Target: the flagellar basal body rod protein FlgB from a member of the Planctomycetota (the sequence may be one domain of it).

Target sequence: MLNRLFGAGSLSALETMLRFSTERQRVIATNLANVDTRGYRARDLSEGDFRRALDGAFAGRGVPGAFDVREAEDAGALKPGGNNVDLESETAKMVRNGLLHGTAATLLAHQFSLLREAVAGHVIS

Starting design, a nanobody, numbered sequentially along the chain: QVQLVESGGGVVQPGRSLRLSCAASGSDFRINLMGWYRQAPGKQRELVASILSYGGDTNYADSVKGRFTISRDNSKNTMYLQMNSLKPEDTAVYYCYAVAYRIIGPGTVKVHRYWGQGTQVTVSS

Co-folded model of the target and the binder:
């Protein structure tokens, strides 16, 4: 039971979630900053790449070094001037990504707390 | 709604410094990003710098990197732009800019953009 909670796959998956969400936040922030920049096209990370990385982490294959930045699939309509940033869509993605990051950070902290308690409890009991 | 008040513009000699401030006030929205755009006579408005409210990630136009520094005091909802080594081509009206949002449902946000009135920066002998 304890080993499944602290297996390398679980911690690697949480690390993958943190790395993905951290990098994605920067990409979305750049989109938001460029909302009025002529010719700017919104970018994003791939959710498919994330799912594949997460599956690999659970299977013990480690954490990817980086995620590919691609043109955003859910970008807004092309505005005059060639910009396709949709403020509402990008802001919603940022809020959801922040939730992913916060959840992963909380779960990682909880996993370390459980590990610390298991070591302490194992010694006492 | 959010109100933005700029200050700190003026006339300076080349090579000197100015600090712009933008105080945000208002209710019921979370400010996600603040920044500065500028518009020189006969040119289109362009991004100068931006900063995320949380996490502090910054963006700069290439023309100001290394000379300008954006910062924010979240406790005061005030953003600052330190402009060093000013050049005549930095002459423009500088506009404070903010993106704010409210969560209105699962995965759904309402986003508003706010602009200040502008403050003139003139760099000349």

Every structure here is a computer model, and every binding effect is a prediction scored from such models, not a measurement.

## Variant 1: I103L/V109N

With I103L/V109N, both in CDR3, the binder is predicted to bind the target less tightly. The working design stays as it was. Val109 packs against the target's Glu88, Thr91 and Ala92, while Ile103 only grazes the target's Val95. The model finds no reliable placement for either new side chain. Polar Asn109 is probably a poorer fit than valine beside Ala92, but the two swaps are not separated.

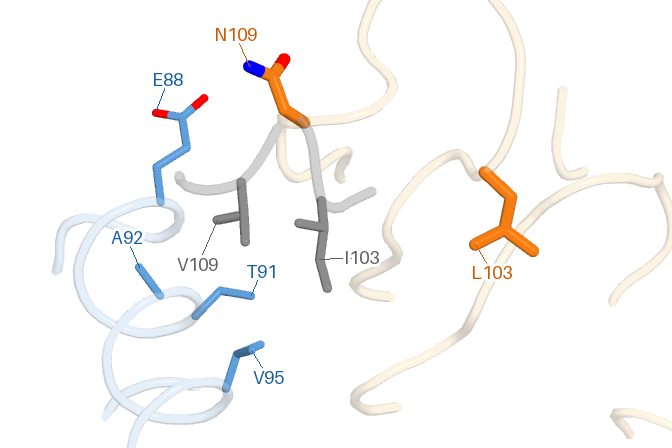
Close-up of V109N and I103L laid onto the earlier design's pose, with the old side chains gray, the new ones orange, and the target's Glu88, Thr91, Ala92 and Val95 blue. Throughout, dashed lines are the polar contacts of just the one model drawn; only those that persist from model to model count as bonds in the text.

## Variant 2: Y97S/I103T

With Y97S/I103T applied, again in CDR3, binding to the target is presumably maintained, so the working design does not change. Tyr97 packs on the target's Val35, in a loop, and Ile103 lightly meets Val95. Neither Ser97 nor Thr103 keeps a steady contact. The binder's Leu33 also loses its packing on the target's Ala33, and its Gln44 lets go of Arg38. Since the prediction hardly moves, these contacts probably contribute little here.

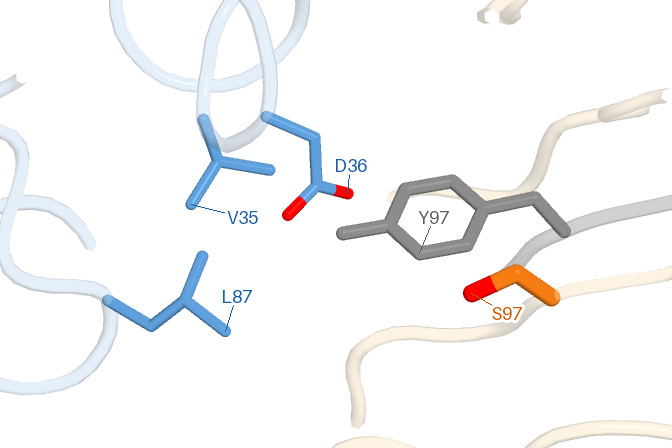
Close-up of Y97S, with the target's Val35, Asp36 and Leu87.

## Variant 3: Y97M/V111L

This variant puts Y97M/V111L into the CDR3 of the working design. Toward the target, it is the weaker binder by prediction, and it is not carried forward. Tyr97 sits on the target's Val35, and Val111 packs on Leu87, Glu88 and Thr91. The model gives no dependable position for Met97 or Leu111. Leucine is larger than valine and may crowd this packed spot, though the pair leaves the cause open.

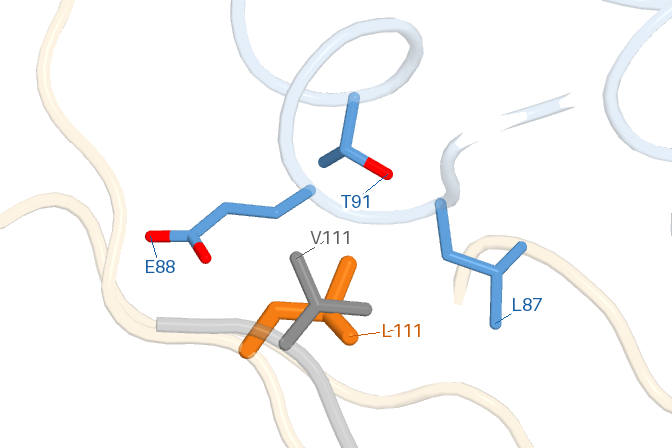
Close-up of V111L, with the target's Leu87, Glu88 and Thr91.

## Variant 4: N59A

Swapped into the working design, the single CDR2 change N59A is predicted to impair binding to the target, and asparagine stays. Asn59 lies close to the target's Thr30 and Ala33 but touches them only lightly in this model. Ala59 has no trustworthy placement. Alanine is smaller and cannot hydrogen-bond through its side chain, which may be what costs the design near Thr30.

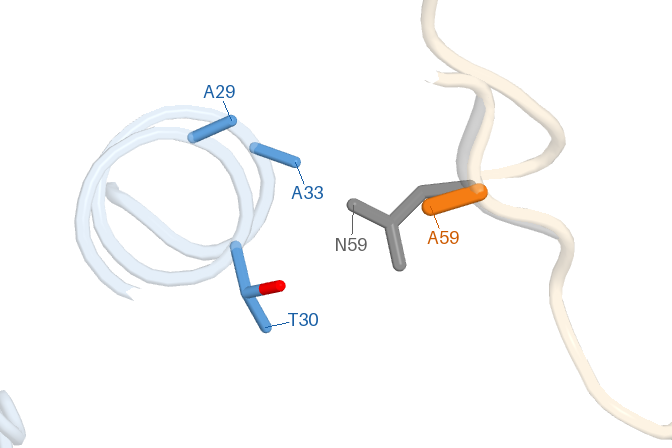
Close-up of N59A laid onto the earlier design's pose, with the target's Ala29, Thr30 and Ala33.

## Variant 5: V99I

With V99I in place in CDR3, the binder is predicted to outbind the working design, and Ile99 is carried forward. Val99 only skims the target's Leu87 and Thr91. Ile99 packs properly on Leu32 and Leu87. The likely reason is size: a slightly larger greasy side chain reaches two leucines that valine does not fully cover.

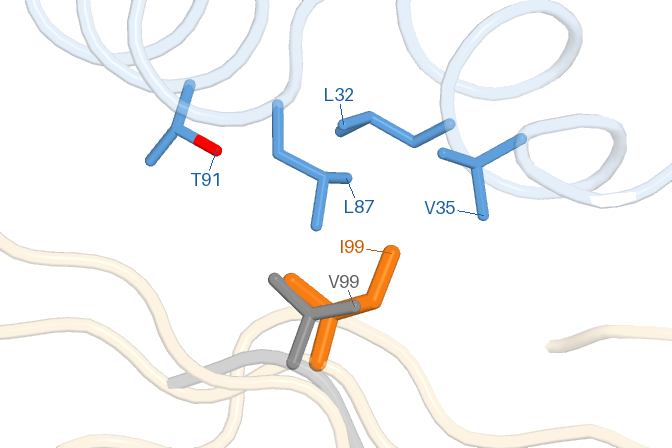
Close-up of V99I, with the target's Leu32, Val35, Leu87 and Thr91.

## Variant 6: N59T/Y101Q/V111L

With N59T in CDR2 and Y101Q/V111L in CDR3, the binder is predicted to bind the target much less tightly. All three swaps are dropped. In the working design, Asn59 hydrogen-bonds to the target's Thr30, Tyr101 packs on Thr91 and Val95, and Val111 packs on Leu87, Glu88 and Thr91. None of the replacements is placed with confidence. Glutamine lacks tyrosine's aromatic ring, a plausible part of the loss, but the blame cannot be divided among the three.

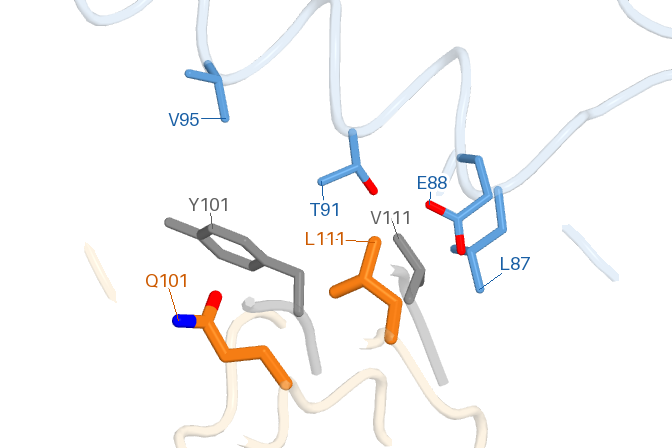
Close-up of V111L and Y101Q, with the target's Leu87, Glu88, Thr91 and Val95.

## Variant 7: Y97E

With Y97E applied in CDR3, binding to the target is presumably enhanced, and Glu97 joins the working design. Tyr97 makes only a slight contact with the target's Val35, and Glu97 makes no steady one. The changes appear elsewhere: the binder's Tyr37 loses its contacts with Ala33 and Asp36, while in CDR2 the Tyr54 backbone and Asp57 both hydrogen-bond to the target's Gln25, and Asn59 packs on Ala33. The gain may come from this CDR2 shift rather than from Glu97 itself.

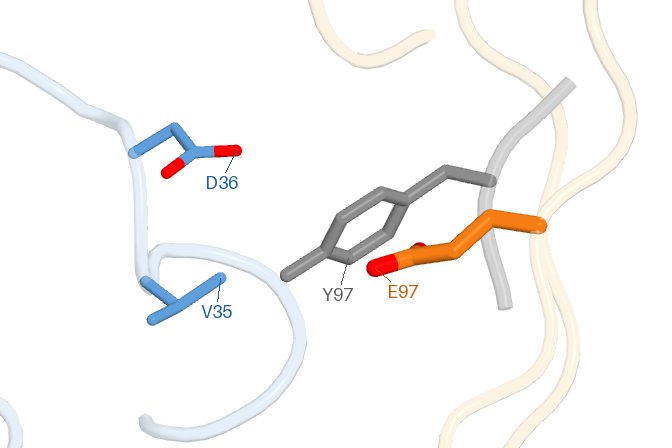
Close-up of Y97E, with the target's Val35 and Asp36.

## Variant 8: N32M/N59T/Y101K

This variant adds N32M in CDR1, N59T in CDR2 and Y101K in CDR3 to the working design. Toward the target, it is by far the weaker binder in the predictions, and nothing is kept. Asn32 hydrogen-bonds to the target's Thr91, Asn59 bonds to Thr30 and also packs on Ala33, and Tyr101 packs on Thr91 and Val95. The new side chains have no settled positions. Lysine brings a charge where an aromatic ring lay against Val95, which probably hurts, although no swap is tested alone.

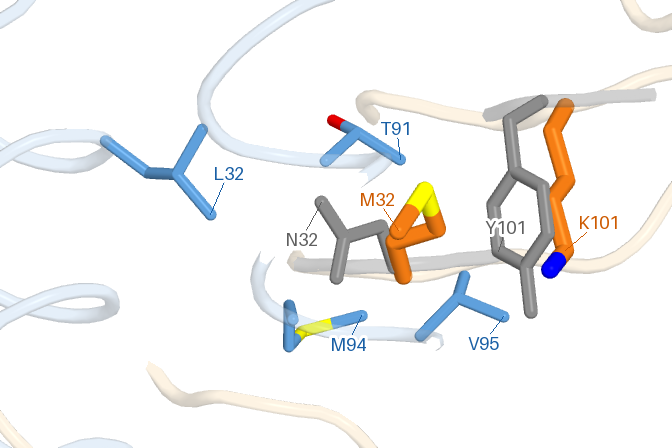
Close-up of N32M and Y101K laid onto the earlier design's pose, with the target's Leu32, Thr91, Met94 and Val95.

## Variant 9: L33A/G55Y/Y101V

Swapped into the working design, L33A in CDR1, G55Y in CDR2 and Y101V in CDR3 together are predicted to impair binding to the target severely. The working design stands. Leu33 packs on the target's Leu32, Gly55 brushes Gln25, and Tyr101 covers Thr91 and Val95. No replacement is modelled with confidence. Ala33 and Val101 are both smaller than what they replace, so lost packing is a reasonable guess, with each swap's share unknown.

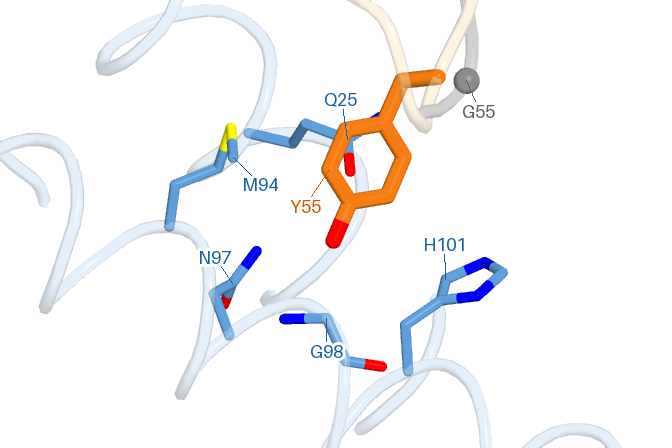
Close-up of G55Y laid onto the earlier design's pose, with the target's Gln25, Met94, Asn97, Gly98 and His101.

## Variant 10: K110R

With K110R in place in CDR3, the binder is predicted to match the working design, which keeps its lysine. Lys110 lightly touches the target's Glu88, whereas Arg110 forms a salt bridge with it. Both side chains are positively charged and suit an acidic neighbor, which may be why the exchange makes so little difference.

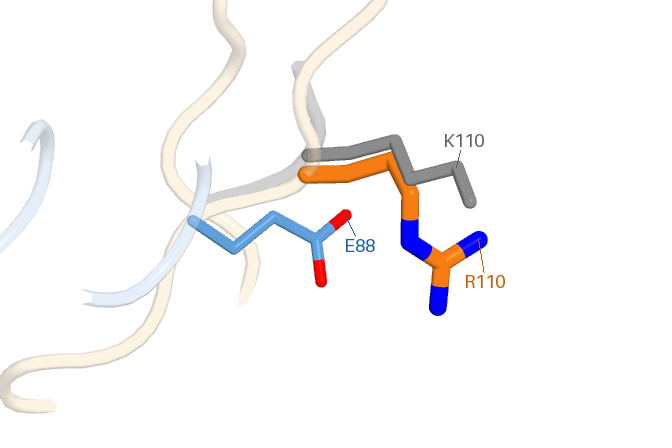
Close-up of K110R, with the target's Glu88.

## Variant 11: L33M/G55L/T108R

With L33M in CDR1, G55L in CDR2 and T108R in CDR3, the binder is predicted to bind the target more tightly, and all three are carried forward. Leu33 packs on the target's Leu32, and Met33 covers Ala29 as well. Gly55 barely reaches Gln25, while Leu55 packs on His101. Position 108 has no steady target contact before or after. The added nonpolar surface at 33 and 55 plausibly helps, but the swaps are not tested apart.

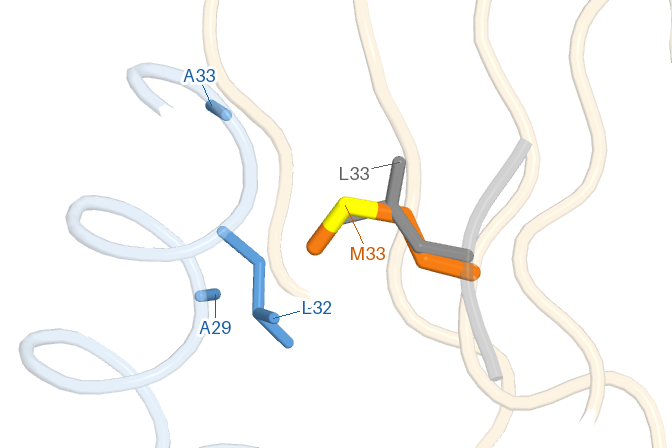
Close-up of L33M, with the target's Ala29, Leu32 and Ala33.

## Variant 12: N32P

With N32P applied in CDR1, binding to the target is presumably much reduced, so Asn32 stays. In this model Asn32 makes only light contact with the target's Leu32, Thr91 and Met94, and Pro32 has no reliable placement. Contacts this slight do not explain so large a predicted drop.

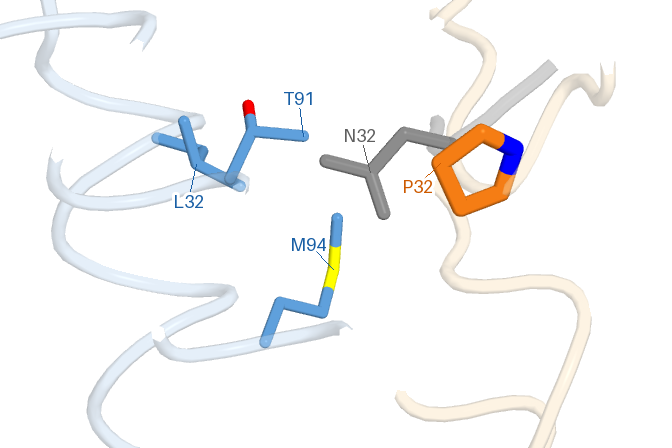
Close-up of N32P, with the target's Leu32, Thr91 and Met94.

## Variant 13: D57P

This variant makes one CDR2 swap, D57P, in the working design. Toward the target, it is much the weaker binder by prediction, and Asp57 is retained. Asp57 packs on the target's Arg26 and forms a salt bridge with it. Pro57 packs on Gln25 and Arg26 but has no charge to offer. The binder's Tyr54 gains a hydrogen bond to the backbone of Gly98, while Met33 loses its packing on Ala29. The missing salt bridge may explain part of the drop in this background.

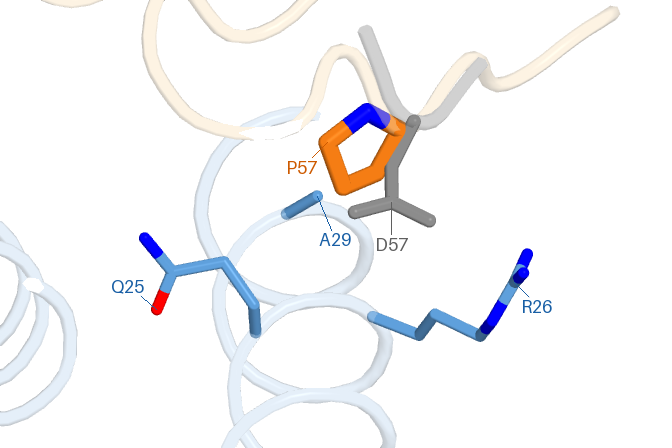
Close-up of D57P, with the target's Gln25, Arg26 and Ala29.

## Variant 14: G56D/E97Y/K110R

Swapped into the working design, G56D in CDR2 with E97Y/K110R in CDR3 is predicted to impair binding to the target. None of it is kept. Residue 56 has no steady target contact as glycine or as aspartate. Tyr97 regains a faint touch on Val35, and Arg110 keeps the salt bridge to Glu88 that Lys110 already makes. Elsewhere, the binder's Tyr54 packs on Gln25, but Asn59 loses its hydrogen bond to Thr30. That lost bond may matter, though the contacts do not settle which swap is responsible.

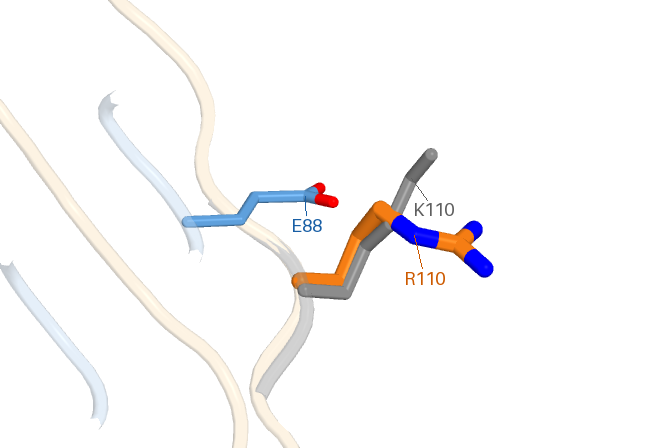
Close-up of K110R, with the target's Glu88.

## Variant 15: K110R

With K110R alone in CDR3, the binder is predicted to match the working design, which again keeps lysine. Lys110 and Arg110 both form a salt bridge with the target's Glu88. The positive charge is preserved, so a near-identical prediction is unsurprising.

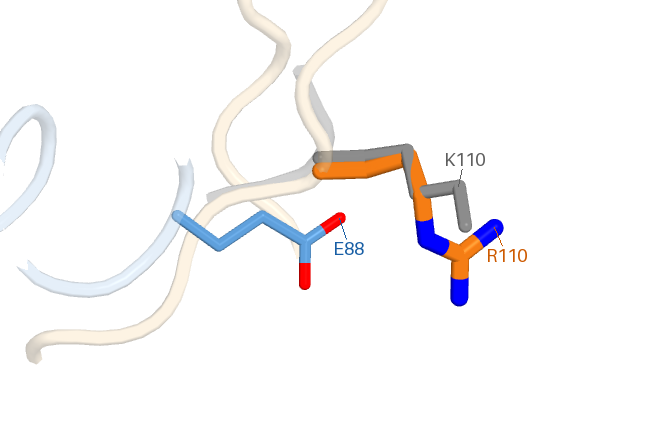
Close-up of K110R, with the target's Glu88.

## Variant 16: D57P/E97Y/K110R

With D57P in CDR2 and E97Y/K110R in CDR3, the binder is predicted to bind the target more tightly, and all three enter the working design. Asp57 gives up its salt bridge with Arg26, but Pro57 packs on Gln25, Arg26 and Ala29. Tyr97 lightly touches Val35, and Arg110 holds Glu88 as lysine did. The binder's Asn59 gains a hydrogen bond to the backbone of Ala29, and Tyr101 packs on Met94. This broader packing may offset the lost salt bridge, but which partner makes Pro57 acceptable is not isolated.

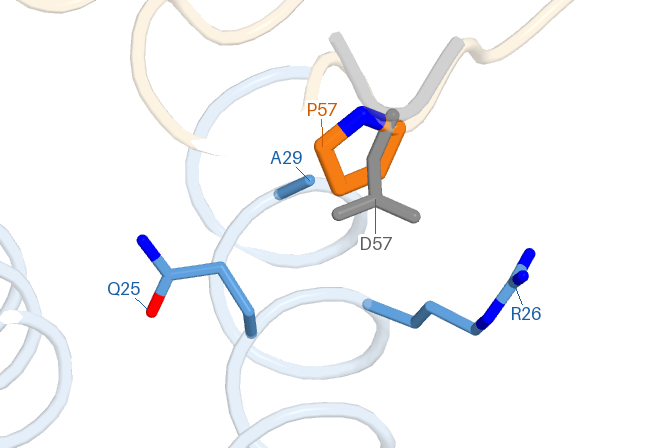
Close-up of D57P, with the target's Gln25, Arg26 and Ala29.

## Variant 17: N32P/H112R

With N32P in CDR1 and H112R in CDR3 applied, binding to the target is presumably enhanced, and both are carried forward. Asn32 hydrogen-bonds to the target's Thr91 and packs on Met94; Pro32 keeps only the Met94 packing. Residue 112 has no steady target contact either way. The binder's Tyr54 backbone gains a hydrogen bond to Gln25, while Tyr101 leaves Met94 and Arg110 loses its salt bridge with Glu88. Nonpolar proline suits Met94, but the contacts do not fully explain the gain, and either H112R or the changed background could matter.

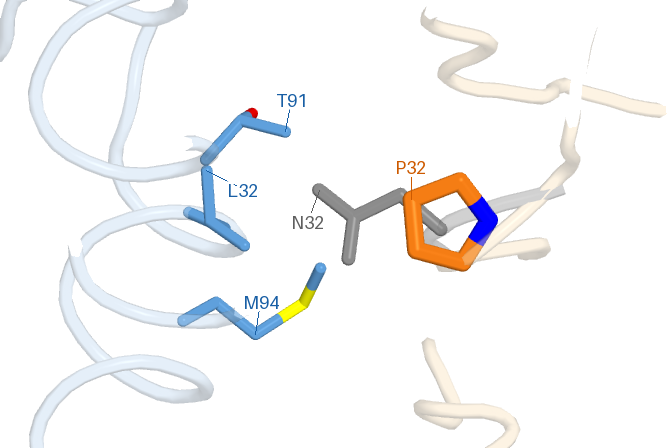
Close-up of N32P, with the target's Leu32, Thr91 and Met94.

## Variant 18: G107D

This variant makes the CDR3 swap G107D in the working design. Toward the target, it is predicted to be neither stronger nor weaker, and Gly107 stays. Both glycine and aspartate only brush the target's Ala92 and Arg96. A negative charge near Arg96 could in principle help, but the contact stays slight, which fits the flat prediction.

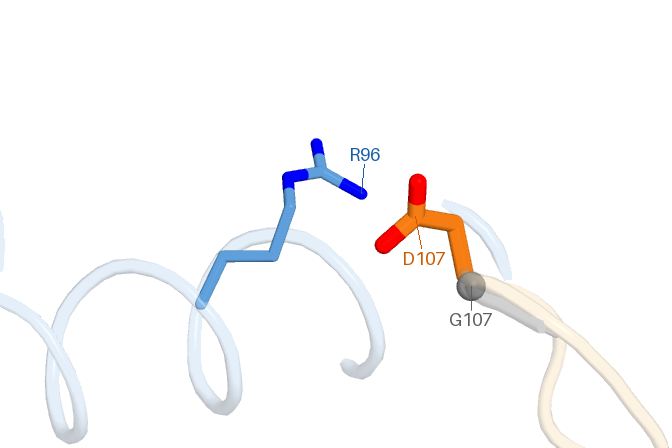
Close-up of G107D, with the target's Arg96.

## The final design

The best design is the one reached with N32P/H112R, and it is predicted to bind far better than the start. It carries N32P, L33M, G55L, D57P, V99I, T108R, K110R and H112R; residue 97 is tyrosine again.

Final design: QVQLVESGGGVVQPGRSLRLSCAASGSDFRIPMMGWYRQAPGKQRELVASILSYLGPTNYADSVKGRFTISRDNSKNTMYLQMNSLKPEDTAVYYCYAIAYRIIGPGRVRVRRYWGQGTQVTVSS

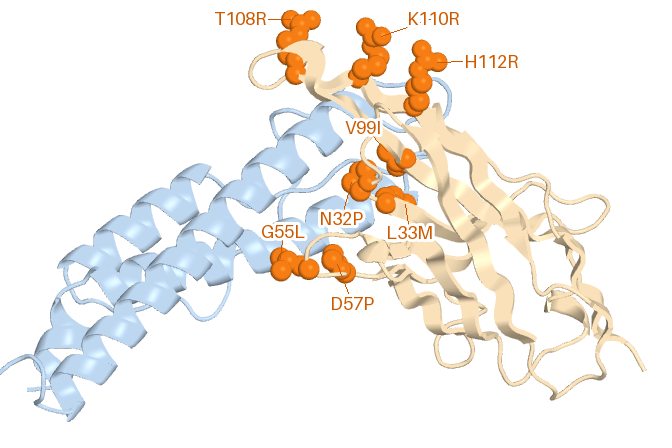
The whole final complex, with the target pale blue, the binder pale orange and the side chains that differ from the start as orange spheres.

## What this target wants from a binder

The predictions favor a largely nonpolar binder surface against the target's helices. In CDR3, isoleucine at 99 is the clearest single gain, meeting Leu32 and Leu87. Tyrosine at 101, against Thr91 and Val95, and valine at 109 and 111 are best left alone: every design that replaces them is predicted to be worse, though always with other swaps present.

In CDR1 and CDR2, methionine at 33 and leucine at 55 look favorable near Leu32 and His101, but they arrive together. Asparagine at 59 deserves protection. It can hydrogen-bond around Ala29 and Thr30, and losing it to alanine alone is predicted to hurt.

Charge matters less evenly. Arg113 pairs with the target's Asp36 in the final model and is never varied. At 110, lysine and arginine are interchangeable in the predictions. Position 97 tolerates several side chains, with results that depend on the background.

Proline at 32 or 57 is the main caution. Each is predicted to be very harmful alone, yet appears in an improved design later, with different partners. The predictions therefore favor retesting such swaps as the design changes, and avoiding small, polar or charged replacements where the binder packs on Leu32, Leu87, Ala92 and Val95.